Target, a eukaryotic phosphoribosyl-AMP cyclohydrolase: MEVLFKPTKASEVPIRHDYDQAVSYFVGAAAAGDDIGIKEDKGFAINPWTAVRFENSKTILNADSATAMGEYYFTTLEGTVAKVEYTFQYKRGADGNLKIVVHHSSLPYSP

Starting antibody Fv: VH: QVQLQQPGSELVRPGASVKLSCKASGYSIDFLLMHWVKQRPGQGLEWIGNILTIFSGINYNEKFKRKATLTVDTSSNTAYMELSSLTSEDSAVYFCTVGIGEYWGQGTSVTVSS VL: DVVMTQTPLSLPVSLGDQASISCRSSQSLLAKNGINLLHWYLQKPGQSPKLLIYKASERDSGVPDRFSGSGSGTDFTLKISRVEAEDLGVYFCSQLVYKSGTFGGGTKLEIK

Computed backbone of the complex, before any changes:
Amino acid sequence: MEVLFKPTKASEVPIRHDYDQAVSYFVGAAAAGDDIGIKEDKGFAINPWTAVRFENSKTILNADSATAMGEYYFTTLEGTVAKVEYTFQYKRGADGNLKIVVHHSSLPYSP
Amino acid sequence: QVQLQQPGSELVRPGASVKLSCKASGYSIDFLLMHWVKQRPGQGLEWIGNILTIFSGINYNEKFKRKATLTVDTSSNTAYMELSSLTSEDSAVYFCTVGIGEYWGQGTSVTVSS
Amino acid sequence: DVVMTQTPLSLPVSLGDQASISCRSSQSLLAKNGINLLHWYLQKPGQSPKLLIYKASERDSGVPDRFSGSGSGTDFTLKISRVEAEDLGVYFCSQLVYKSGTFGGGTKLEIK
């Protein structure tokens, strides 16, 4: 299954083309395993979040697709909140369910 | 630090089902690769399967596909494993653990009484 | 399916001895990205397992330097240079990844 996944903390392979490569980002190279693990991925140790809250800005609906933009609010172990911006795109699969095909995250502008 | 809290024991009848819990604290369970592991008395460890909620990923050991069902309740930050059609062979301690085993629950001892 | 075989099954020692535990895998655990997907755990009586060594040779935080891991591919070794009472228990090797998990049968380190 194809996806375009661009997280905020990957430099060697910043754009991932399937769910397995996206899994590697979140769980880390060792936990992802052979053929999935991308060496730069530190997984949970880099992203020590205790909670996540979504605030969706807008979703544009089409017959077989949806595109959404909004913000995640991640609570760190120290209780601070990190804001990350997202773009998601969903496409209807053969089974009739919507599946994510774009997951792009970016950091807010920082002067 | 991640902490994983499991109930100490469950006593169940043959043929019944039991739903075991693993409550995570310190981190959002949505981002944890949560594994479940079985250990029969005096024996080694068997991997049952795992769940990674952010991508709706669930993987099972083939041996346990018809025995175990893995779920997560995000609102309570709790992972669950339901064991069905219990027999004496299901009597064991069941652990939850994350990632490559960086953190482990204390284990739930399930006893299937005849 | 990956099968892991640990030897010995039981390892009686005196305190201060060196101990060596072998783990052999039916398939190579050296991933294409260069990581050995083999980890070691200690389970003390009545406790859950605790991570000691990950990626074959990396000590987890707080693990004493008397523990060392070595090997690559299919053959791995855990060594304890000077066994202490707190080291007693059952040692397991494992591959624990997103798509699967396998544990060795365990090695009981005990006082002779």

The site centres on a largely hydrophobic helical surface carrying Y19, V23, F26, V27, A30 and A31, with F44 nearby and an acidic loop at D34 and D35. Antibody residues are marked heavy or light and numbered sequentially along each chain; unmarked residues belong to the target. All structures and binding effects here are computed rather than measured, and may be mistaken.

Light A31, in CDR-L1, rests against D34. Does light A31K outperform the starting design at binding?

Prediction: No, it underperforms. Lysine touches D34 without forming a salt bridge, while light I35 loses A29 and light L37 loses D34. The long side chain may unsettle the loop's packing.

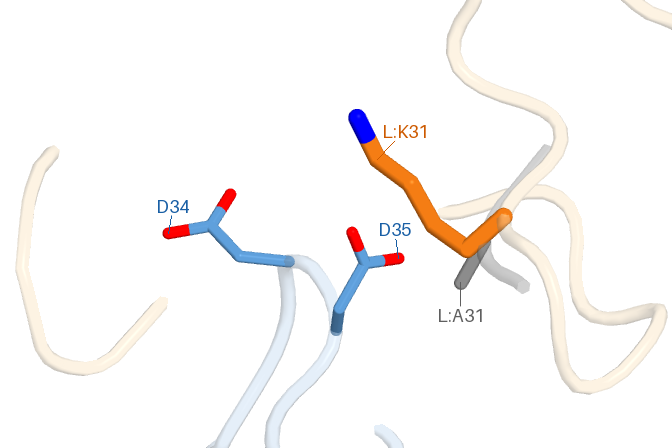
Light A31K beside D34 and D35, with the old side chain gray, the new one orange and target residues blue. These views use one predicted model apiece and draw its polar contacts as dashes; some don't hold up in repeat predictions, and the text doesn't count them.

Heavy D30 has no stable contact, light A31 touches D34, and light K32 makes a backbone hydrogen bond to D34 and a salt bridge with D35. Does heavy D30W with light A31Y/K32N make a better binder than the starting design?

Prediction: No, a poorer one. Tryptophan finds no partner, tyrosine lies against D34, and asparagine only grazes it. The pose shifts, and light N33 loses its hydrogen bond to G37. Removing lysine from beside the acidic loop is a plausible cost, though the substitutions cannot be separated.

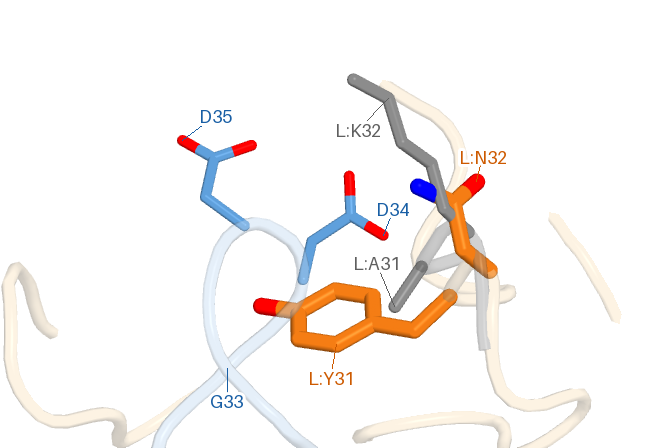
Light A31Y/K32N with G33, D34 and D35.

Can heavy D30N, at that same unengaged CDR-H1 position, be regarded as beneficial for binding?

Prediction: No, it is inconsequential. Asparagine makes no lasting contact either, suggesting that the charge matters little here. The starting design remains the current lead.

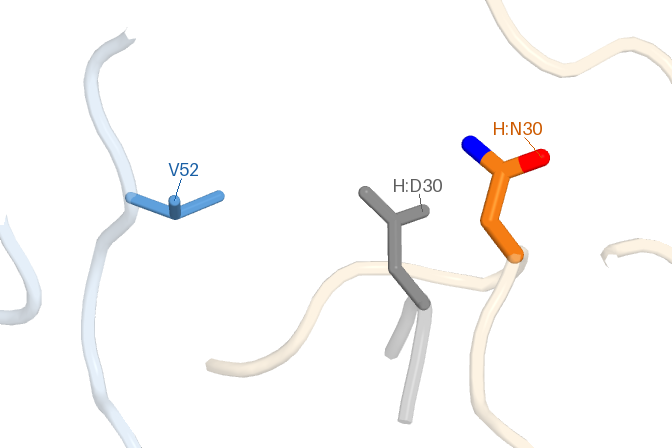
Heavy D30N with V52.

Heavy F55, in CDR-H2, sits against Y19, A22, V23 and F26. Might heavy F55Y be expected to bind more poorly?

Prediction: No; it should bind better. The ring keeps Y19, A22 and F26, exchanges V23 for the target's I100, and hydrogen-bonds to H103. The hydroxyl probably adds a polar anchor while preserving aromatic packing. This design becomes the current lead.

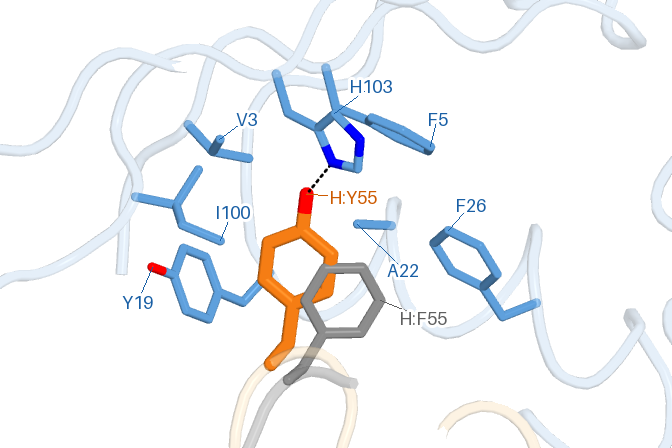
Heavy F55Y among the target's Y19, A22, F26, I100 and H103.

Heavy G99, in CDR-H3, only brushes the target's A31. Would heavy G99N disrupt binding?

Prediction: No, binding looks undisturbed. Asparagine reaches V27 and F44, but the added contact brings no evident gain, and the substitution is set aside.

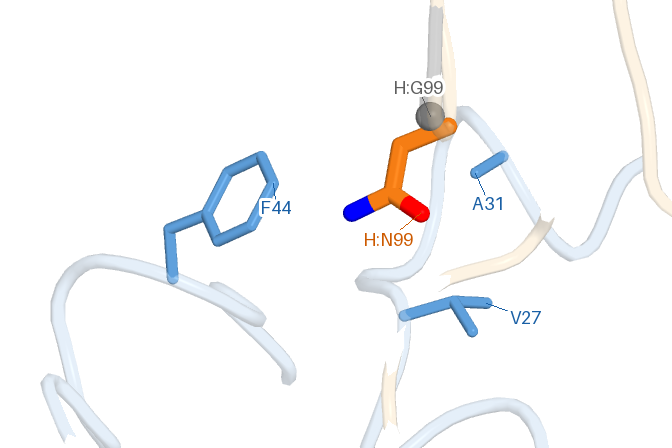
Heavy G99N with the target's V27, A31 and F44.

Heavy G57, in CDR-H2, has no stable contact, and heavy G99 hardly any. Light K99, in CDR-L3, pairs with D20 and touches I36. Does heavy G57L/G99N with light K99R show enhanced affinity over the current lead?

Prediction: Yes, enhanced. Leucine meets Y19, asparagine hydrogen-bonds to the A45 backbone, and arginine moves the salt bridge to D35 while keeping I36. Both hydrophobic burial and the new polar pairings could help; this design alone cannot divide the credit. All three are carried forward.

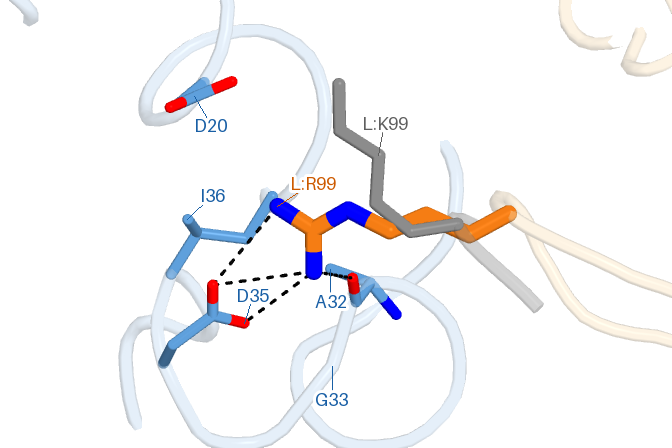
Light K99R with D20, D35 and I36.

Heavy F31, in CDR-H1, now nestles among F26, F44, V52 and F74. Does heavy F31W outperform the current lead?

Prediction: No, it underperforms. Tryptophan keeps F26 and F74 but loses V52 and F44, although heavy V2 picks up the latter. The larger ring probably fits this hydrophobic pocket less well.

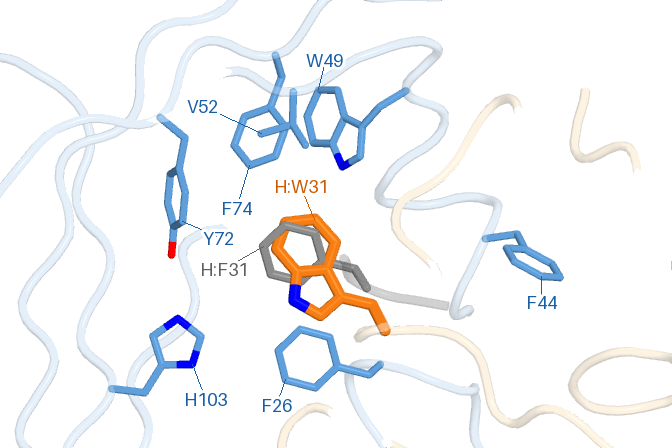
Heavy F31W among F26, F44, V52 and F74.

Heavy L32, also in CDR-H1, just skims A45. Is the heavy L32A design a better binder than the current lead?

Prediction: Yes, it is the better binder. Alanine also skims A45, but heavy Y27 gains a backbone-to-backbone hydrogen bond with T50. Trimming an underused side chain may let the loop settle against the target's strand. This design becomes the current lead.

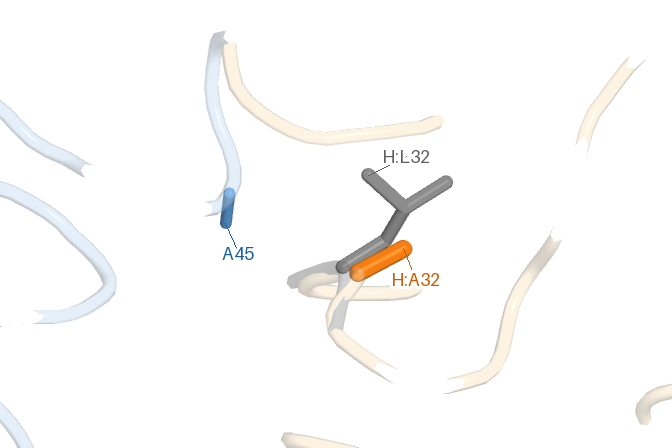
Heavy L32A beside A45.

Heavy Y55 contacts the target's Y19, A22, F26 and I100 and hydrogen-bonds to H103. Can the reversion heavy Y55F be regarded as beneficial?

Prediction: No, it is strongly detrimental. Phenylalanine retains the ring's packing partners, but the H103 bond disappears and heavy I54 loses F88. This points to the hydroxyl as tyrosine's advantage.

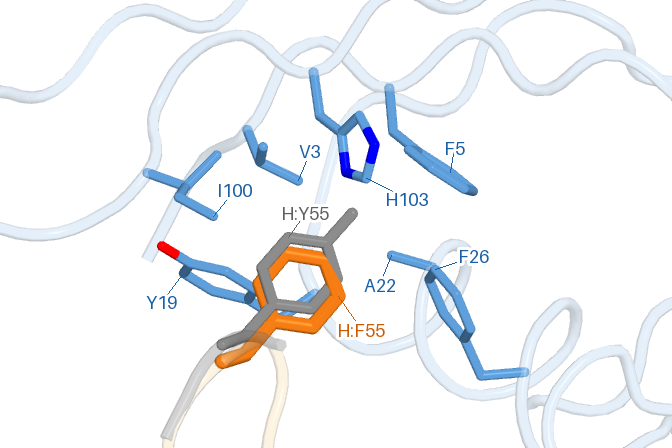
Heavy Y55F among the target's Y19, A22, F26, I100 and H103.

Heavy Y55 bonds to H103, heavy L57 leans on Y19, and light A31 now touches A30. Might heavy Y55F/L57V with light A31I bind more poorly?

Prediction: Yes, much poorer binding is expected. The H103 bond goes, the shorter valine loses Y19, and isoleucine meets D34. In the shifted pose, heavy F31 leaves F44 and Y72. Losing the hydroxyl was costly by itself, so the other substitutions' share is uncertain.

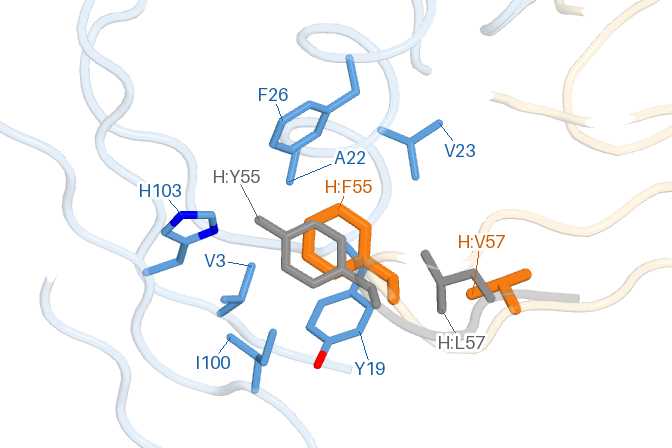
Heavy Y55F/L57V with Y19, V23, F26 and H103.

Heavy Y27 and heavy S28 make backbone hydrogen bonds with T50 and W49 respectively, and the serine also touches A51 and V52. Light L37 rests on A30. Would heavy Y27V/S28V with light L37T disrupt binding?

Prediction: Yes, severely. Both backbone bonds vanish, threonine contacts G33 instead of A30, and the pose changes, taking heavy L52 and heavy I54 off F26. Adjacent beta-branched valines may distort CDR-H1, though the light substitution could also contribute.

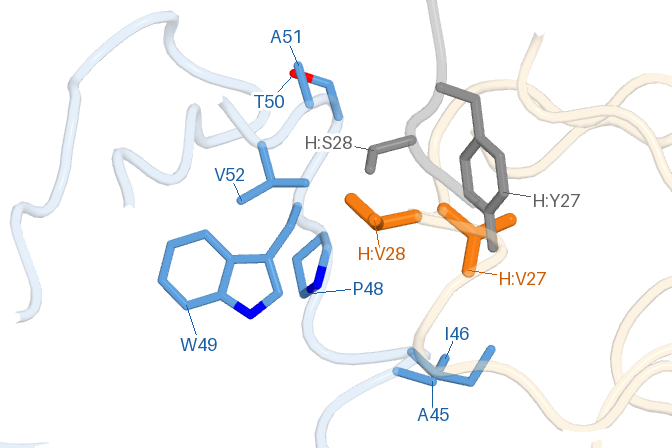
Heavy Y27V/S28V with A45, W49, T50, A51 and V52.

Heavy L52 touches V23 and F26, and heavy I54 touches F26, F88 and H103. Light Y98 lies on V23 and shares a backbone hydrogen bond with the target's A31. Does heavy L52H/I54R with light Y98K show enhanced affinity?

Prediction: No, greatly diminished. No reliable binding arrangement emerges, so new contacts cannot be described. Polar and charged side chains are presumably costly to bury against this hydrophobic surface.

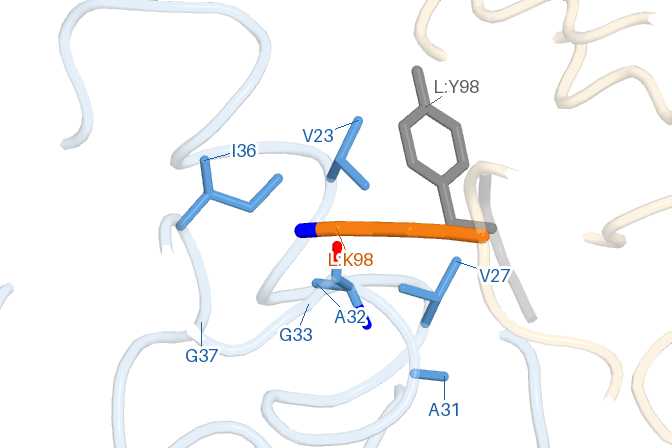
Light Y98K, laid onto the earlier design's pose, with the target's V23, A31 and I36.

Heavy S28 contacts W49, A51 and V52, light A31 touches A30, and light N33 grazes A29 and A30. Does heavy S28Q with light A31S/N33G outperform the current lead?

Prediction: No, it underperforms. Glutamine and serine preserve their predecessors' contacts, while glycine makes no lasting one. Elsewhere, heavy Y27 loses its T50 bond and heavy I54 loses F88. The cost may be indirect, with no single substitution clearly responsible.

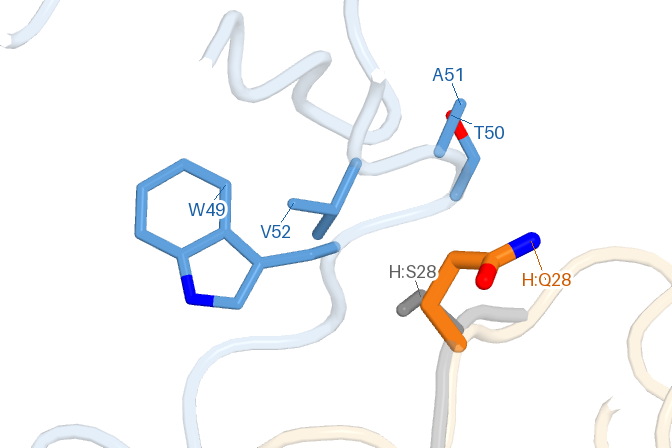
Heavy S28Q with W49, T50, A51 and V52.

Heavy Y27 holds T50 through its backbone. Does heavy Y27R make a better binder?

Prediction: No, a poorer one. Arginine lies against P48, the T50 bond is lost, and heavy I54 leaves F88. Since the bond also vanished in the design with valine here, tyrosine may help position the backbone.

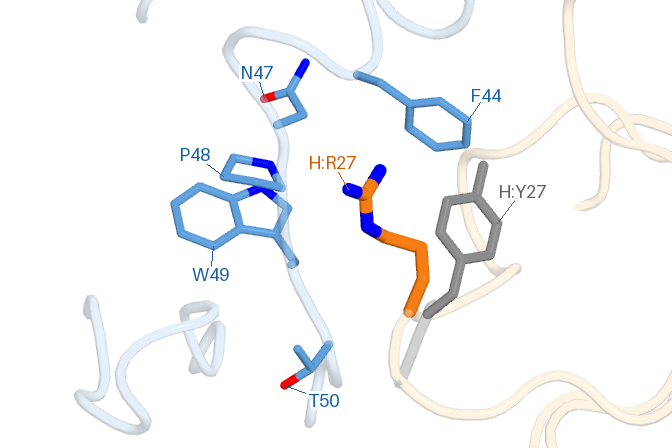
Heavy Y27R with P48, W49 and T50, the old binder laid onto the new pose.

Heavy L57 presses against Y19. Can the reversion heavy L57G be regarded as beneficial?

Prediction: No, it is highly detrimental. Glycine scarcely reaches Y19, heavy L52 loses F26, and CDR-H1 loses its T50 bond and the heavy S28 contact with V52. Leucine's reach, which valine also lacked, appears to steady the wider interface.

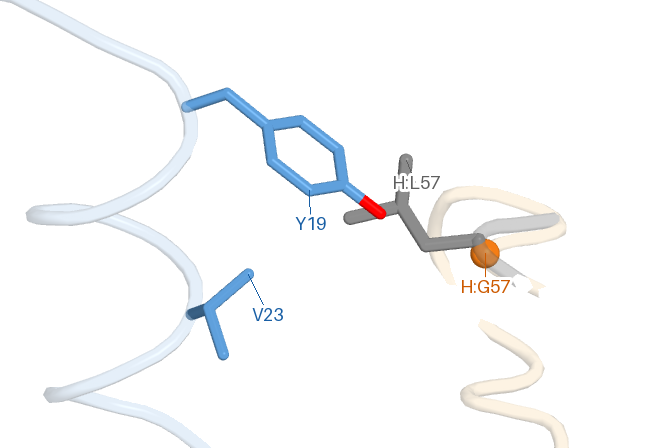
Heavy L57G with Y19 and V23.

Heavy S28 lies along W49, A51 and V52, light N33 brushes A29 and A30, and light L37 contacts A30. Might heavy S28L with light N33D/L37V bind more poorly?

Prediction: Yes, far poorer binding is expected. Leucine keeps the W49 bond and reaches F74, aspartate meets K39, and valine retains A30. However, the pose moves, heavy Y27 loses T50, and heavy F31 loses V52 and Y72. Leucine may compete for the phenylalanine's pocket, although its effect is not isolated.

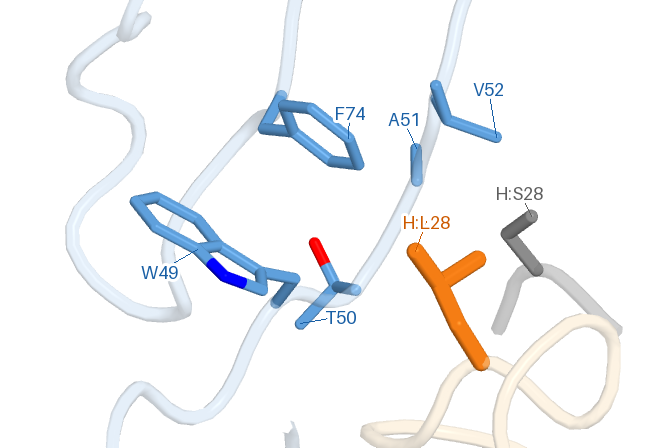
Heavy S28L with W49, A51, V52 and F74.

The best design carries heavy L32A/F55Y/G57L/G99N and light K99R, and is predicted to bind far better than the start, with a confidently modelled interface.

Its sequence: VH: QVQLQQPGSELVRPGASVKLSCKASGYSIDFALMHWVKQRPGQGLEWIGNILTIYSLINYNEKFKRKATLTVDTSSNTAYMELSSLTSEDSAVYFCTVNIGEYWGQGTSVTVSS VL: DVVMTQTPLSLPVSLGDQASISCRSSQSLLAKNGINLLHWYLQKPGQSPKLLIYKASERDSGVPDRFSGSGSGTDFTLKISRVEAEDLGVYFCSQLVYRSGTFGGGTKLEIK

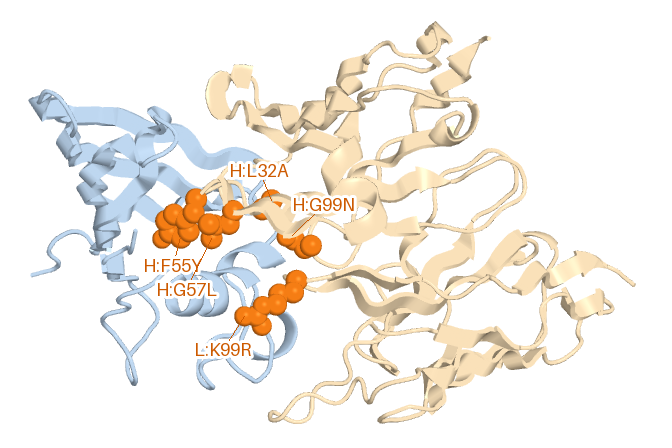
The final complex, with the target pale blue, the binder pale orange and side chains that differ from the start as orange spheres.

The predictions favor hydrophobic packing around Y19, V23 and F26, secured by well-placed hydrogen bonds. The clearest preferences are tyrosine at heavy 55 to reach H103, leucine at heavy 57 to cover Y19, and phenylalanine at heavy 31 for the pocket around F44, V52 and F74. A small alanine at heavy 32 and tyrosine at heavy 27 favor backbone pairing with T50.

Other preferences rest on combined substitutions and are less certain: aliphatic side chains at heavy 52 and 54, serine at heavy 28, tyrosine at light 98, and arginine at light 99 facing D35. Heavy N99 bonds to the A45 backbone but gives no predicted gain when introduced alone.

The predictions argue against charging the hydrophobic core, enlarging heavy F31 or light A31, shortening heavy L57, or removing the heavy Y55 hydroxyl. They also disfavor new contacts that come at the expense of the existing CDR-H1 fit.